# Editing an antibody Fv against ABC-three component system middle component 6

The target was ABC-three component system middle component 6, from Eubacteriales.

Target sequence: MDYFLMSRYQSIEENIMYVSMKLYKLLDKQELHIDQLFEQYSINEDIQLNMVLEKVLYLSLTFLYSIGKITVKYNMVKRS

Starting Fv, numbered sequentially along each chain: VH: QITLKESGPTLVKPTQTLTLTCTFSGFSDSTSPLYVSWIRQPPGKALEWLASIYKNDKKAYNPSLKSRLTVTKDTSKNQVVLTMTNMDPVDTATYYCARLEIGSKWYWGQGTLVTVSS VL: DIQMTQSPSSLSTSVGDRVTITCRASQDVDDKLAWYQQKPGKAPKLLIYDADKLDSGVASRFSGSGSGTDFTFTISSLQPEDVATYFCQQRWNLPLTFGQGTKLEIK

Predicted starting complex, target first:
Amino acid sequence: MDYFLMSRYQSIEENIMYVSMKLYKLLDKQELHIDQLFEQYSINEDIQLNMVLEKVLYLSLTFLYSIGKITVKYNMVKRS
Amino acid sequence: QITLKESGPTLVKPTQTLTLTCTFSGFSDSTSPLYVSWIRQPPGKALEWLASIYKNDKKAYNPSLKSRLTVTKDTSKNQVVLTMTNMDPVDTATYYCARLEIGSKWYWGQGTLVTVSS
Amino acid sequence: DIQMTQSPSSLSTSVGDRVTITCRASQDVDDKLAWYQQKPGKAPKLLIYDADKLDSGVASRFSGSGSGTDFTFTISSLQPEDVATYFCQQRWNLPLTFGQGTKLEIK
Repeated sequence: MDYFLMSRYQSIEENIMYVSMKLYKLLDKQELHIDQLFEQYSINEDIQLNMVLEKVLYLSLTFLYSIGKITVKYNMVKRS
Repeated sequence: QITLKESGPTLVKPTQTLTLTCTFSGFSDSTSPLYVSWIRQPPGKALEWLASIYKNDKKAYNPSLKSRLTVTKDTSKNQVVLTMTNMDPVDTATYYCARLEIGSKWYWGQGTLVTVSS
Repeated sequence: DIQMTQSPSSLSTSVGDRVTITCRASQDVDDKLAWYQQKPGKAPKLLIYDADKLDSGVASRFSGSGSGTDFTFTISSLQPEDVATYFCQQRWNLPLTFGQGTKLEIK
């Protein structure tokens, strides 16, 4: 898969919600460094980790943080 | 043709350090692994994950064994190396390297039996 | 850690019979589950990846289904060469974890 999930068909919000769900699922019963979290997402979704995907991943973390679902300290991410 | 091969000693004395090398062939840069794992299987028992090393050189270790394990890679030699310190007879097992590739497929080496005894 | 529980631990049945093996994960692993066949003295052979995808060169009598926590492996018509131990493996999270295995025998 050479392209980011976000295509001409999907809104940014749909991509953020999908990605947030997957990231939150990855954090079940574990705390991960941001780099590990992004790498595991890339592996699980079979999608290349590039600058475009990283932007969506950071937006998704920001969303999860803003609604109180995660905490971030020293680049470590866990569920609240 | 994609292959993985484990190499190293087959007999180790208690307290010694085991070093195993996994050598890859048939892969290209475009098929570089998502990650490479070391997994062992004691005779008649379930498989146990030991360590993984990612393409970006990040590493993960089985928490129960973390103090004894080191995994490294040499991409110029197409090799991943596992080091396990303070070997004990309970560590007798077949040791496998396995590589997860794009497309979600696992490739396994044939394994090497390592016996730990006096 | 994600625990993988297989059932049954052993199974004895006749050539031509349908075989069903289940694997339950202690938490959601999405579809990131593989099924392997292992014969004595041999490395595990991948049969099914990502829950339901047949690896190339694997006989069509093998299949897998499920997602989340409950997964099923099926042999539609048991053949003599299918005598082996079968186990599941999740790759959703580290540590990678494996089922204890199901030993399949012919009556």

Nothing was measured in a lab, so every structure and outcome here is a computational prediction.

## Design 1: VL D28Q

The prediction classed VL D28Q as strongly affinity-reducing. VL D28, in CDR-L1, had rested against target K25 and formed a salt bridge with it. Glutamine kept a polar side chain but removed the charge, a likely cause of the drop, although the variant could not be placed reliably on the target. The starting Fv remained the working design.

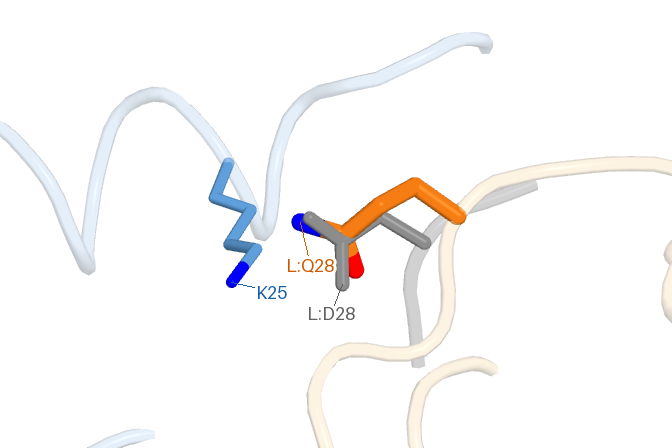
VL D28Q overlaid on the earlier pose near target K25, with the old side chain gray, the new one orange and target residues blue. The close-ups each come from a single predicted structure, whose polar contacts are dashed; some don't hold up in repeat predictions, and the text doesn't count them.

## Design 2: VH K58P / VL K32R

Under VH K58P / VL K32R, predicted affinity moved sharply downward. VH K58 had formed a salt bridge with target D35, and VL K32 had hydrogen-bonded to the backbone of target N44. Proline could have distorted CDR-H2 besides removing the charge, and arginine might have fitted poorly beside N44. With no dependable pose, neither explanation could be checked, and both edits were dropped.

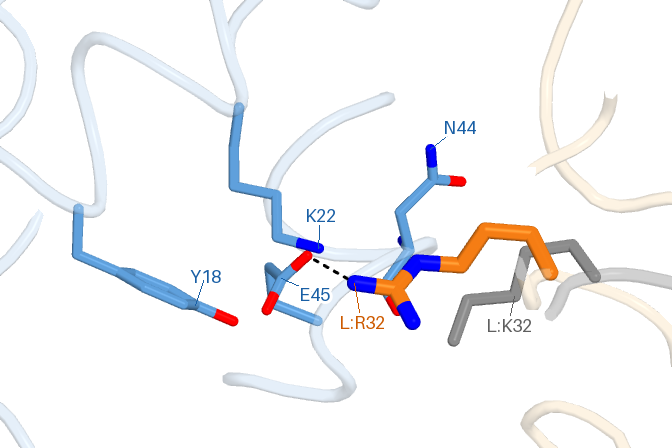
VL K32R with target Y18, K22, N44 and E45.

## Design 3: VH Y54M / VL N93D

In silico, the affinity of VH Y54M / VL N93D declined steeply relative to the working design. VH Y54 had lain against target E39 and I43 and hydrogen-bonded to Q40, while VL N93 had hydrogen-bonded to target Q30. Methionine lacked the ring and hydroxyl, and aspartate brought a negative charge near target D28. Either could have hurt, but the new pose was uncertain. Neither edit was kept.

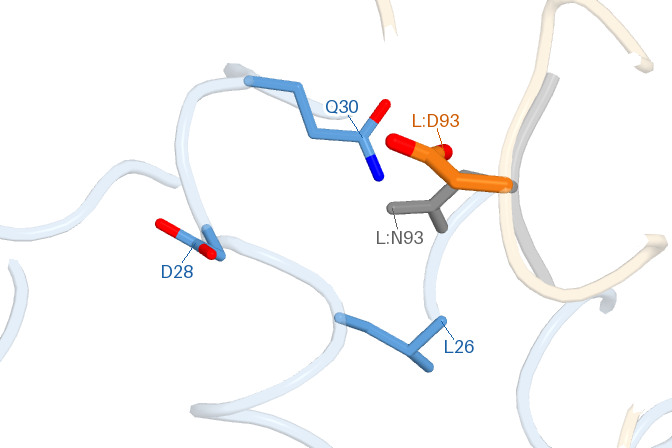
VL N93D overlaid on the earlier pose, with target L26, D28 and Q30.

## Design 4: VH N56S / VL D30S

In terms of predicted binding, VH N56S / VL D30S was a step backward and was set aside. VH N56 had only grazed target E39, whereas VL D30 had formed salt bridges with target K22 and K25 despite sitting near E45. Losing those bridges seemed the likelier cause, but the edits came together and gave no trustworthy pose.

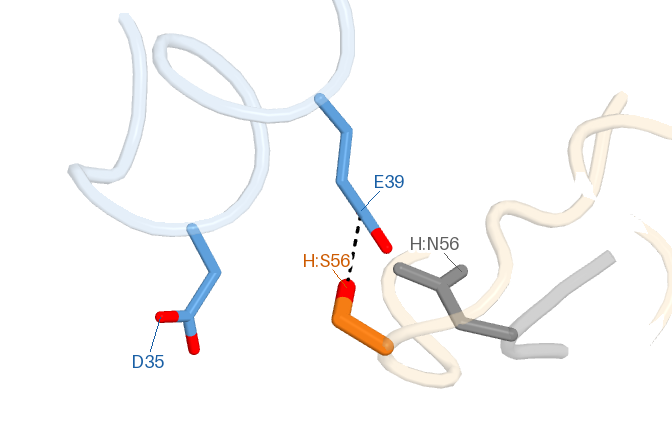
VH N56S with target D35 and E39.

## Design 5: VH L34F/G103Y

As a result of VH L34F/G103Y, predicted affinity fell, so the working design stood. VH L34 had leaned on target I43, and VH G103 had made a backbone hydrogen bond to target D46. An aromatic ring may have crowded either site, though the complex was too uncertain to show this.

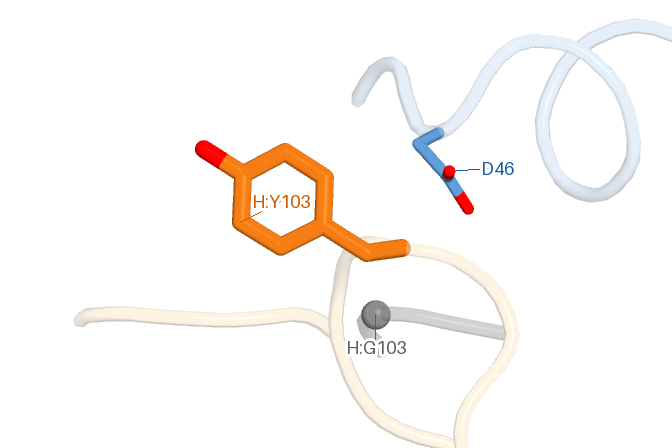
VH G103Y with target D46.

## Design 6: VL R91N/W92T

Relative to the working design, VL R91N/W92T made the Fv a much poorer predicted binder. VL R91 had only brushed target Q40, I43 and N44. VL W92 had covered target K25, L26 and N44, with backbone hydrogen bonds to Q40 and N44. Threonine probably could not replace that broad indole surface, although R91N may also have contributed. No reliable pose emerged, and the pair was discarded.

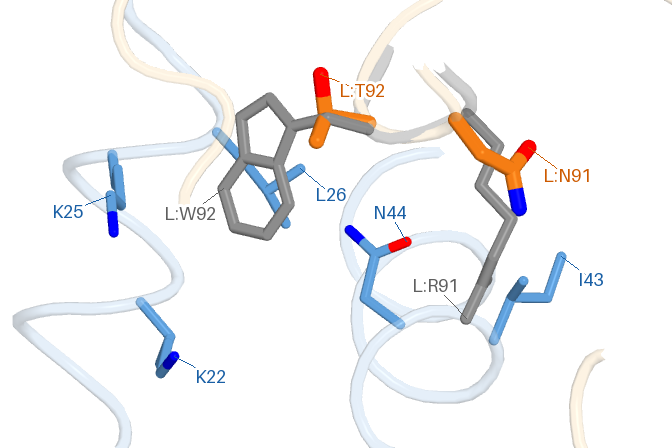
VL R91N/W92T overlaid on the earlier pose, with target K22, K25, L26, I43 and N44.

## Design 7: VH L34I/G103N

VH L34I/G103N was classed as affinity-reducing in the prediction and was not kept. It again altered the residues facing target I43 and D46. Isoleucine moved the side-chain branch closer to the backbone, and asparagine restricted a loop position that glycine had left flexible. Either might have disturbed the fit, but the new contacts could not be established.

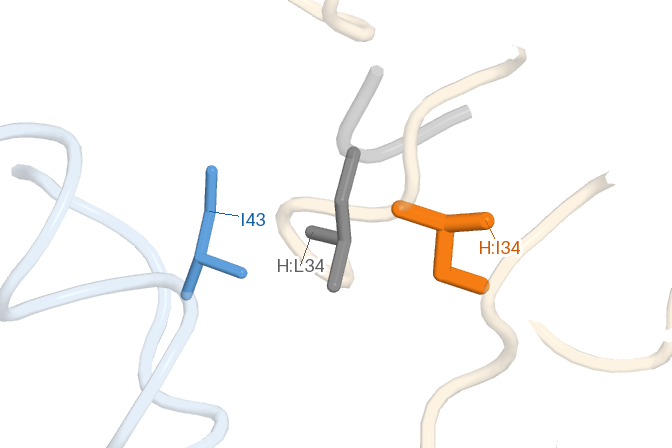
VH L34I with target I43.

## Design 8: VH N56R / VL L94Q

Under VH N56R / VL L94Q, predicted affinity moved sharply upward. Where VH N56 had scarcely reached target E39, R56 lay along E39 and L49 and formed a salt bridge with E54. It also made a backbone hydrogen bond to E39 and hydrogen-bonded to the backbone of L49.

VL L94 had skimmed target Q30, and Q94 made similarly faint contact with Q30, Q36 and Q40. Elsewhere, VL Q27 met target K29, and VL N93 settled against target L26 while losing its hydrogen bond to Q30. Arginine's reach and charge offered the most plausible explanation on this acidic surface, though the edit was not tested alone. Both edits entered the working design.

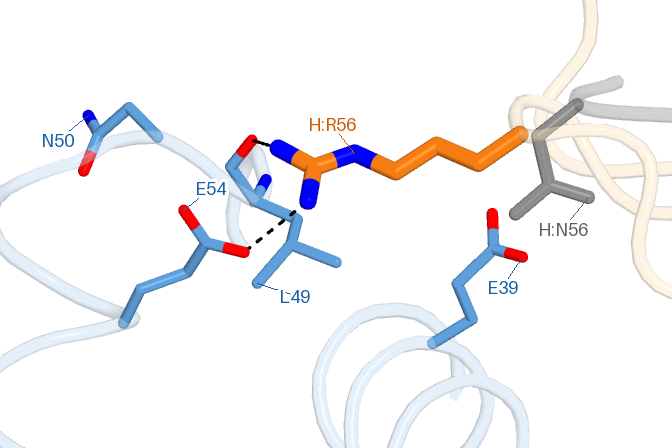
VH N56R with target E39, L49, N50 and E54.

## Design 9: VH G103A

In silico, the affinity of VH G103A fell far below that of the new working design. Glycine had made a backbone hydrogen bond to target D46, and adding just a methyl group left no convincing pose. This suggested that CDR-H3 needed either glycine's small size or backbone angles that other residues adopt less readily. Glycine stayed.

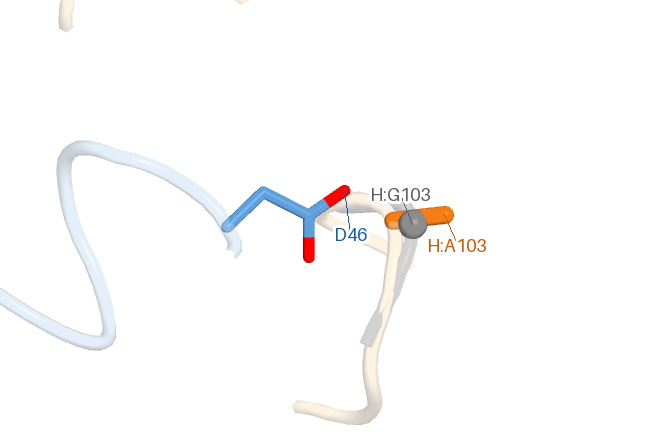
VH G103A with target D46.

## Design 10: VH I102R

In terms of predicted binding, VH I102R was an improvement over the working design. Isoleucine had made only glancing contact with target D46 and Q48, whereas arginine formed a salt bridge with D46. A long cationic side chain apparently suited this polar loop better than a hydrophobic one. VL Q27 also gained contact with target D28, and VL R91 gained a backbone hydrogen bond to target Q40. The edit was carried forward.

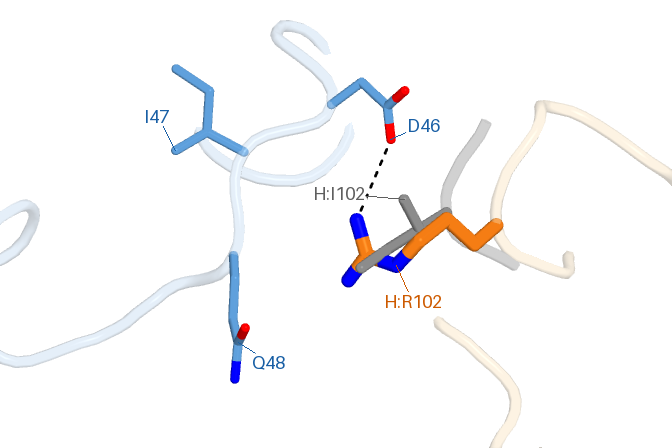
VH I102R with target D46, I47 and Q48.

## Design 11: VH Y35K/G103T

As a result of VH Y35K/G103T, much predicted affinity was lost. VH Y35 had packed against target I43, whereas K35 formed a salt bridge with target E39. VH G103 by then only grazed target D46, while T103 pressed against I43 and D46 and hydrogen-bonded to the I43 backbone.

However, the pose shifted. VH K55 gained a salt bridge to target E54 and VH R56 a backbone hydrogen bond to target D35, but VH Y54 lost its hold on target Q40 and I43. The new polar contacts apparently could not make up for the displaced aromatic packing. Neither edit could be blamed alone, and both were dropped.

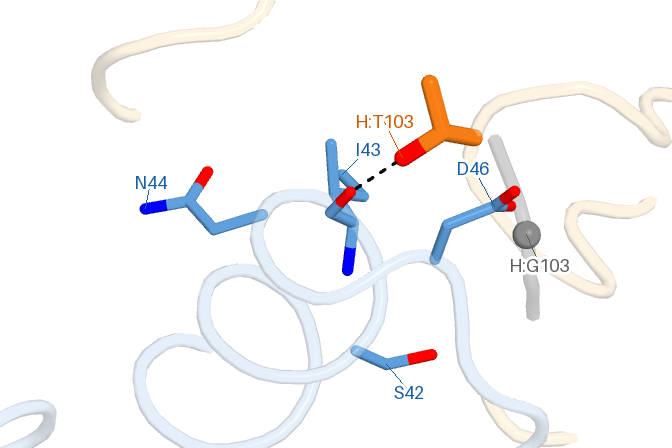
VH G103T with target S42, I43, N44 and D46, the old binder overlaid on the new pose.

## Design 12: VL D30W

Relative to the working design, VL D30W made the Fv a far poorer predicted binder, with no well-defined pose. Tryptophan removed the like charge near target E45, but also the carboxylate that had paired with target K22 and K25. Together with design 4, this suggested that the attraction outweighed the repulsion, though bulk may have added to the cost here. Aspartate was retained.

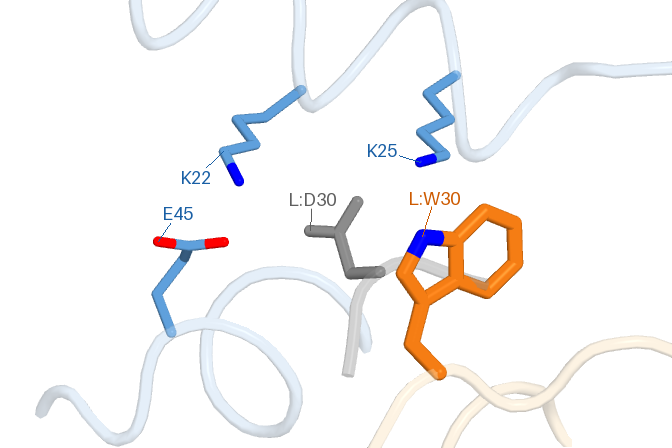
VL D30W with target K22, K25 and E45.

## Design 13: VL D28Q

Repeated on the updated working design, VL D28Q was again predicted to be strongly affinity-reducing. Glutamine still lay against target K25, but without the salt bridge, which pointed to charge as the important feature. Across the interface, VH Y54 lost packing with target Q40, VH R56 its backbone hydrogen bond to E39, and VH K58 its contact with H33. A salt bridge from VH K58 to target D35 and a hydrogen bond from VH R102 to the target D46 backbone did not compensate. The edit was dropped.

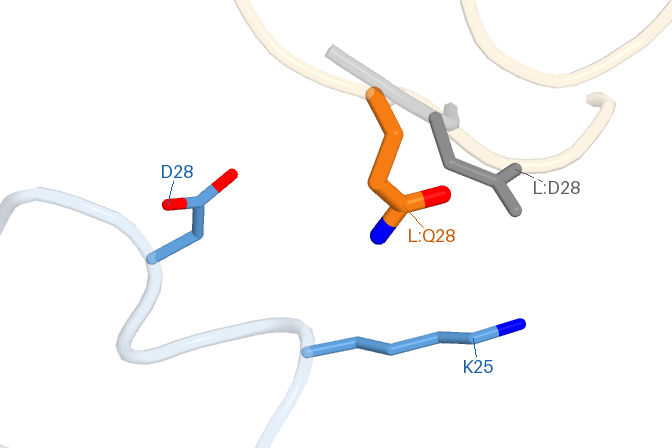
VL D28Q with target K25 and D28.

## Design 14: VH L34I

Under VH L34I alone, predicted affinity moved steeply downward. Both isomers packed against target I43, so the local contact did not explain the result. VH Y54 lost packing with target Q36 and Q40, and VH K58 with target H33, hinting that the changed shape had disturbed how CDR-H2 sat. Leucine was kept.

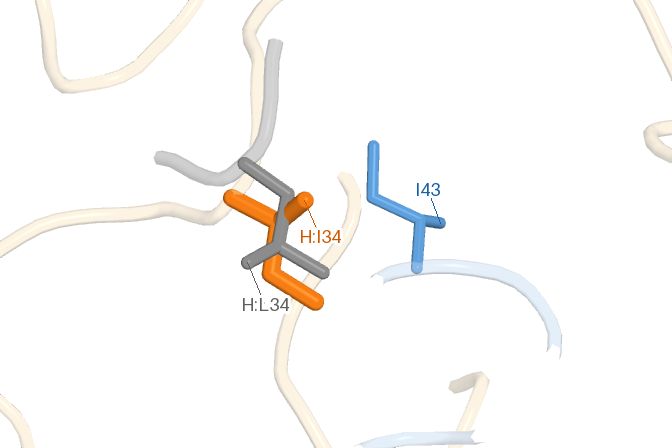
VH L34I beside target I43.

## Design 15: VH Y54K/R56A

In silico, the affinity of VH Y54K/R56A declined relative to the working design. VH Y54 had spanned target Q36, E39, Q40 and I43, a surface that lysine hardly reached. Alanine kept none of VH R56's steady contacts with target E39, L49 and E54. VH S30 gained a backbone hydrogen bond to target Q48, but VL K32 and R91 lost their hydrogen bonds to target N44 and Q40, respectively. Both edits plausibly contributed, and neither was kept.

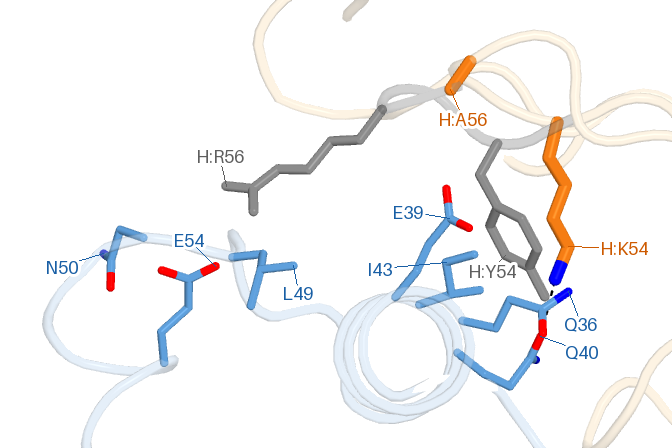
VH Y54K/R56A with target Q36, E39, Q40, I43, L49, N50 and E54.

## The final design and what the predictions favored

Design 10 ranked best overall, carrying VH N56R/I102R and VL L94Q. It had a confidently modelled interface and was predicted to bind far better than the starting Fv.

Final sequence: VH: QITLKESGPTLVKPTQTLTLTCTFSGFSDSTSPLYVSWIRQPPGKALEWLASIYKRDKKAYNPSLKSRLTVTKDTSKNQVVLTMTNMDPVDTATYYCARLERGSKWYWGQGTLVTVSS VL: DIQMTQSPSSLSTSVGDRVTITCRASQDVDDKLAWYQQKPGKAPKLLIYDADKLDSGVASRFSGSGSGTDFTFTISSLQPEDVATYFCQQRWNQPLTFGQGTKLEIK

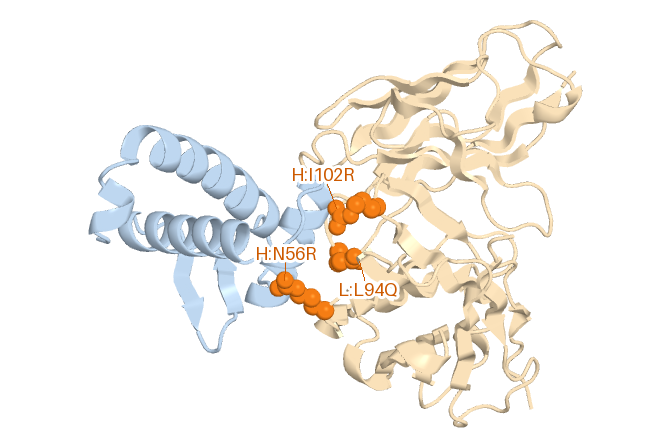
The whole final complex, with the target pale blue, the binder pale orange and side chains that differ from the start as orange spheres.

The predictions favored charges matched to each patch of the target: aspartates at VL 28 and 30 facing the K22 and K25 patch, and arginines at VH 56 and 102 reaching E54 and D46, respectively. Between these patches, they favored keeping VH L34, Y35 and Y54 around target I43, and VL W92 across target K25, L26 and N44. The evidence for R56 and the aromatics came only from paired edits, and the contribution of VL Q94 remained unresolved.

They disfavored neutralizing the CDR-L1 aspartates, replacing the interface aromatics, or giving VH G103 a side chain. Even leucine to isoleucine at VH 34 was costly, and extra salt bridges brought no predicted benefit when the packing around VH Y54 was lost.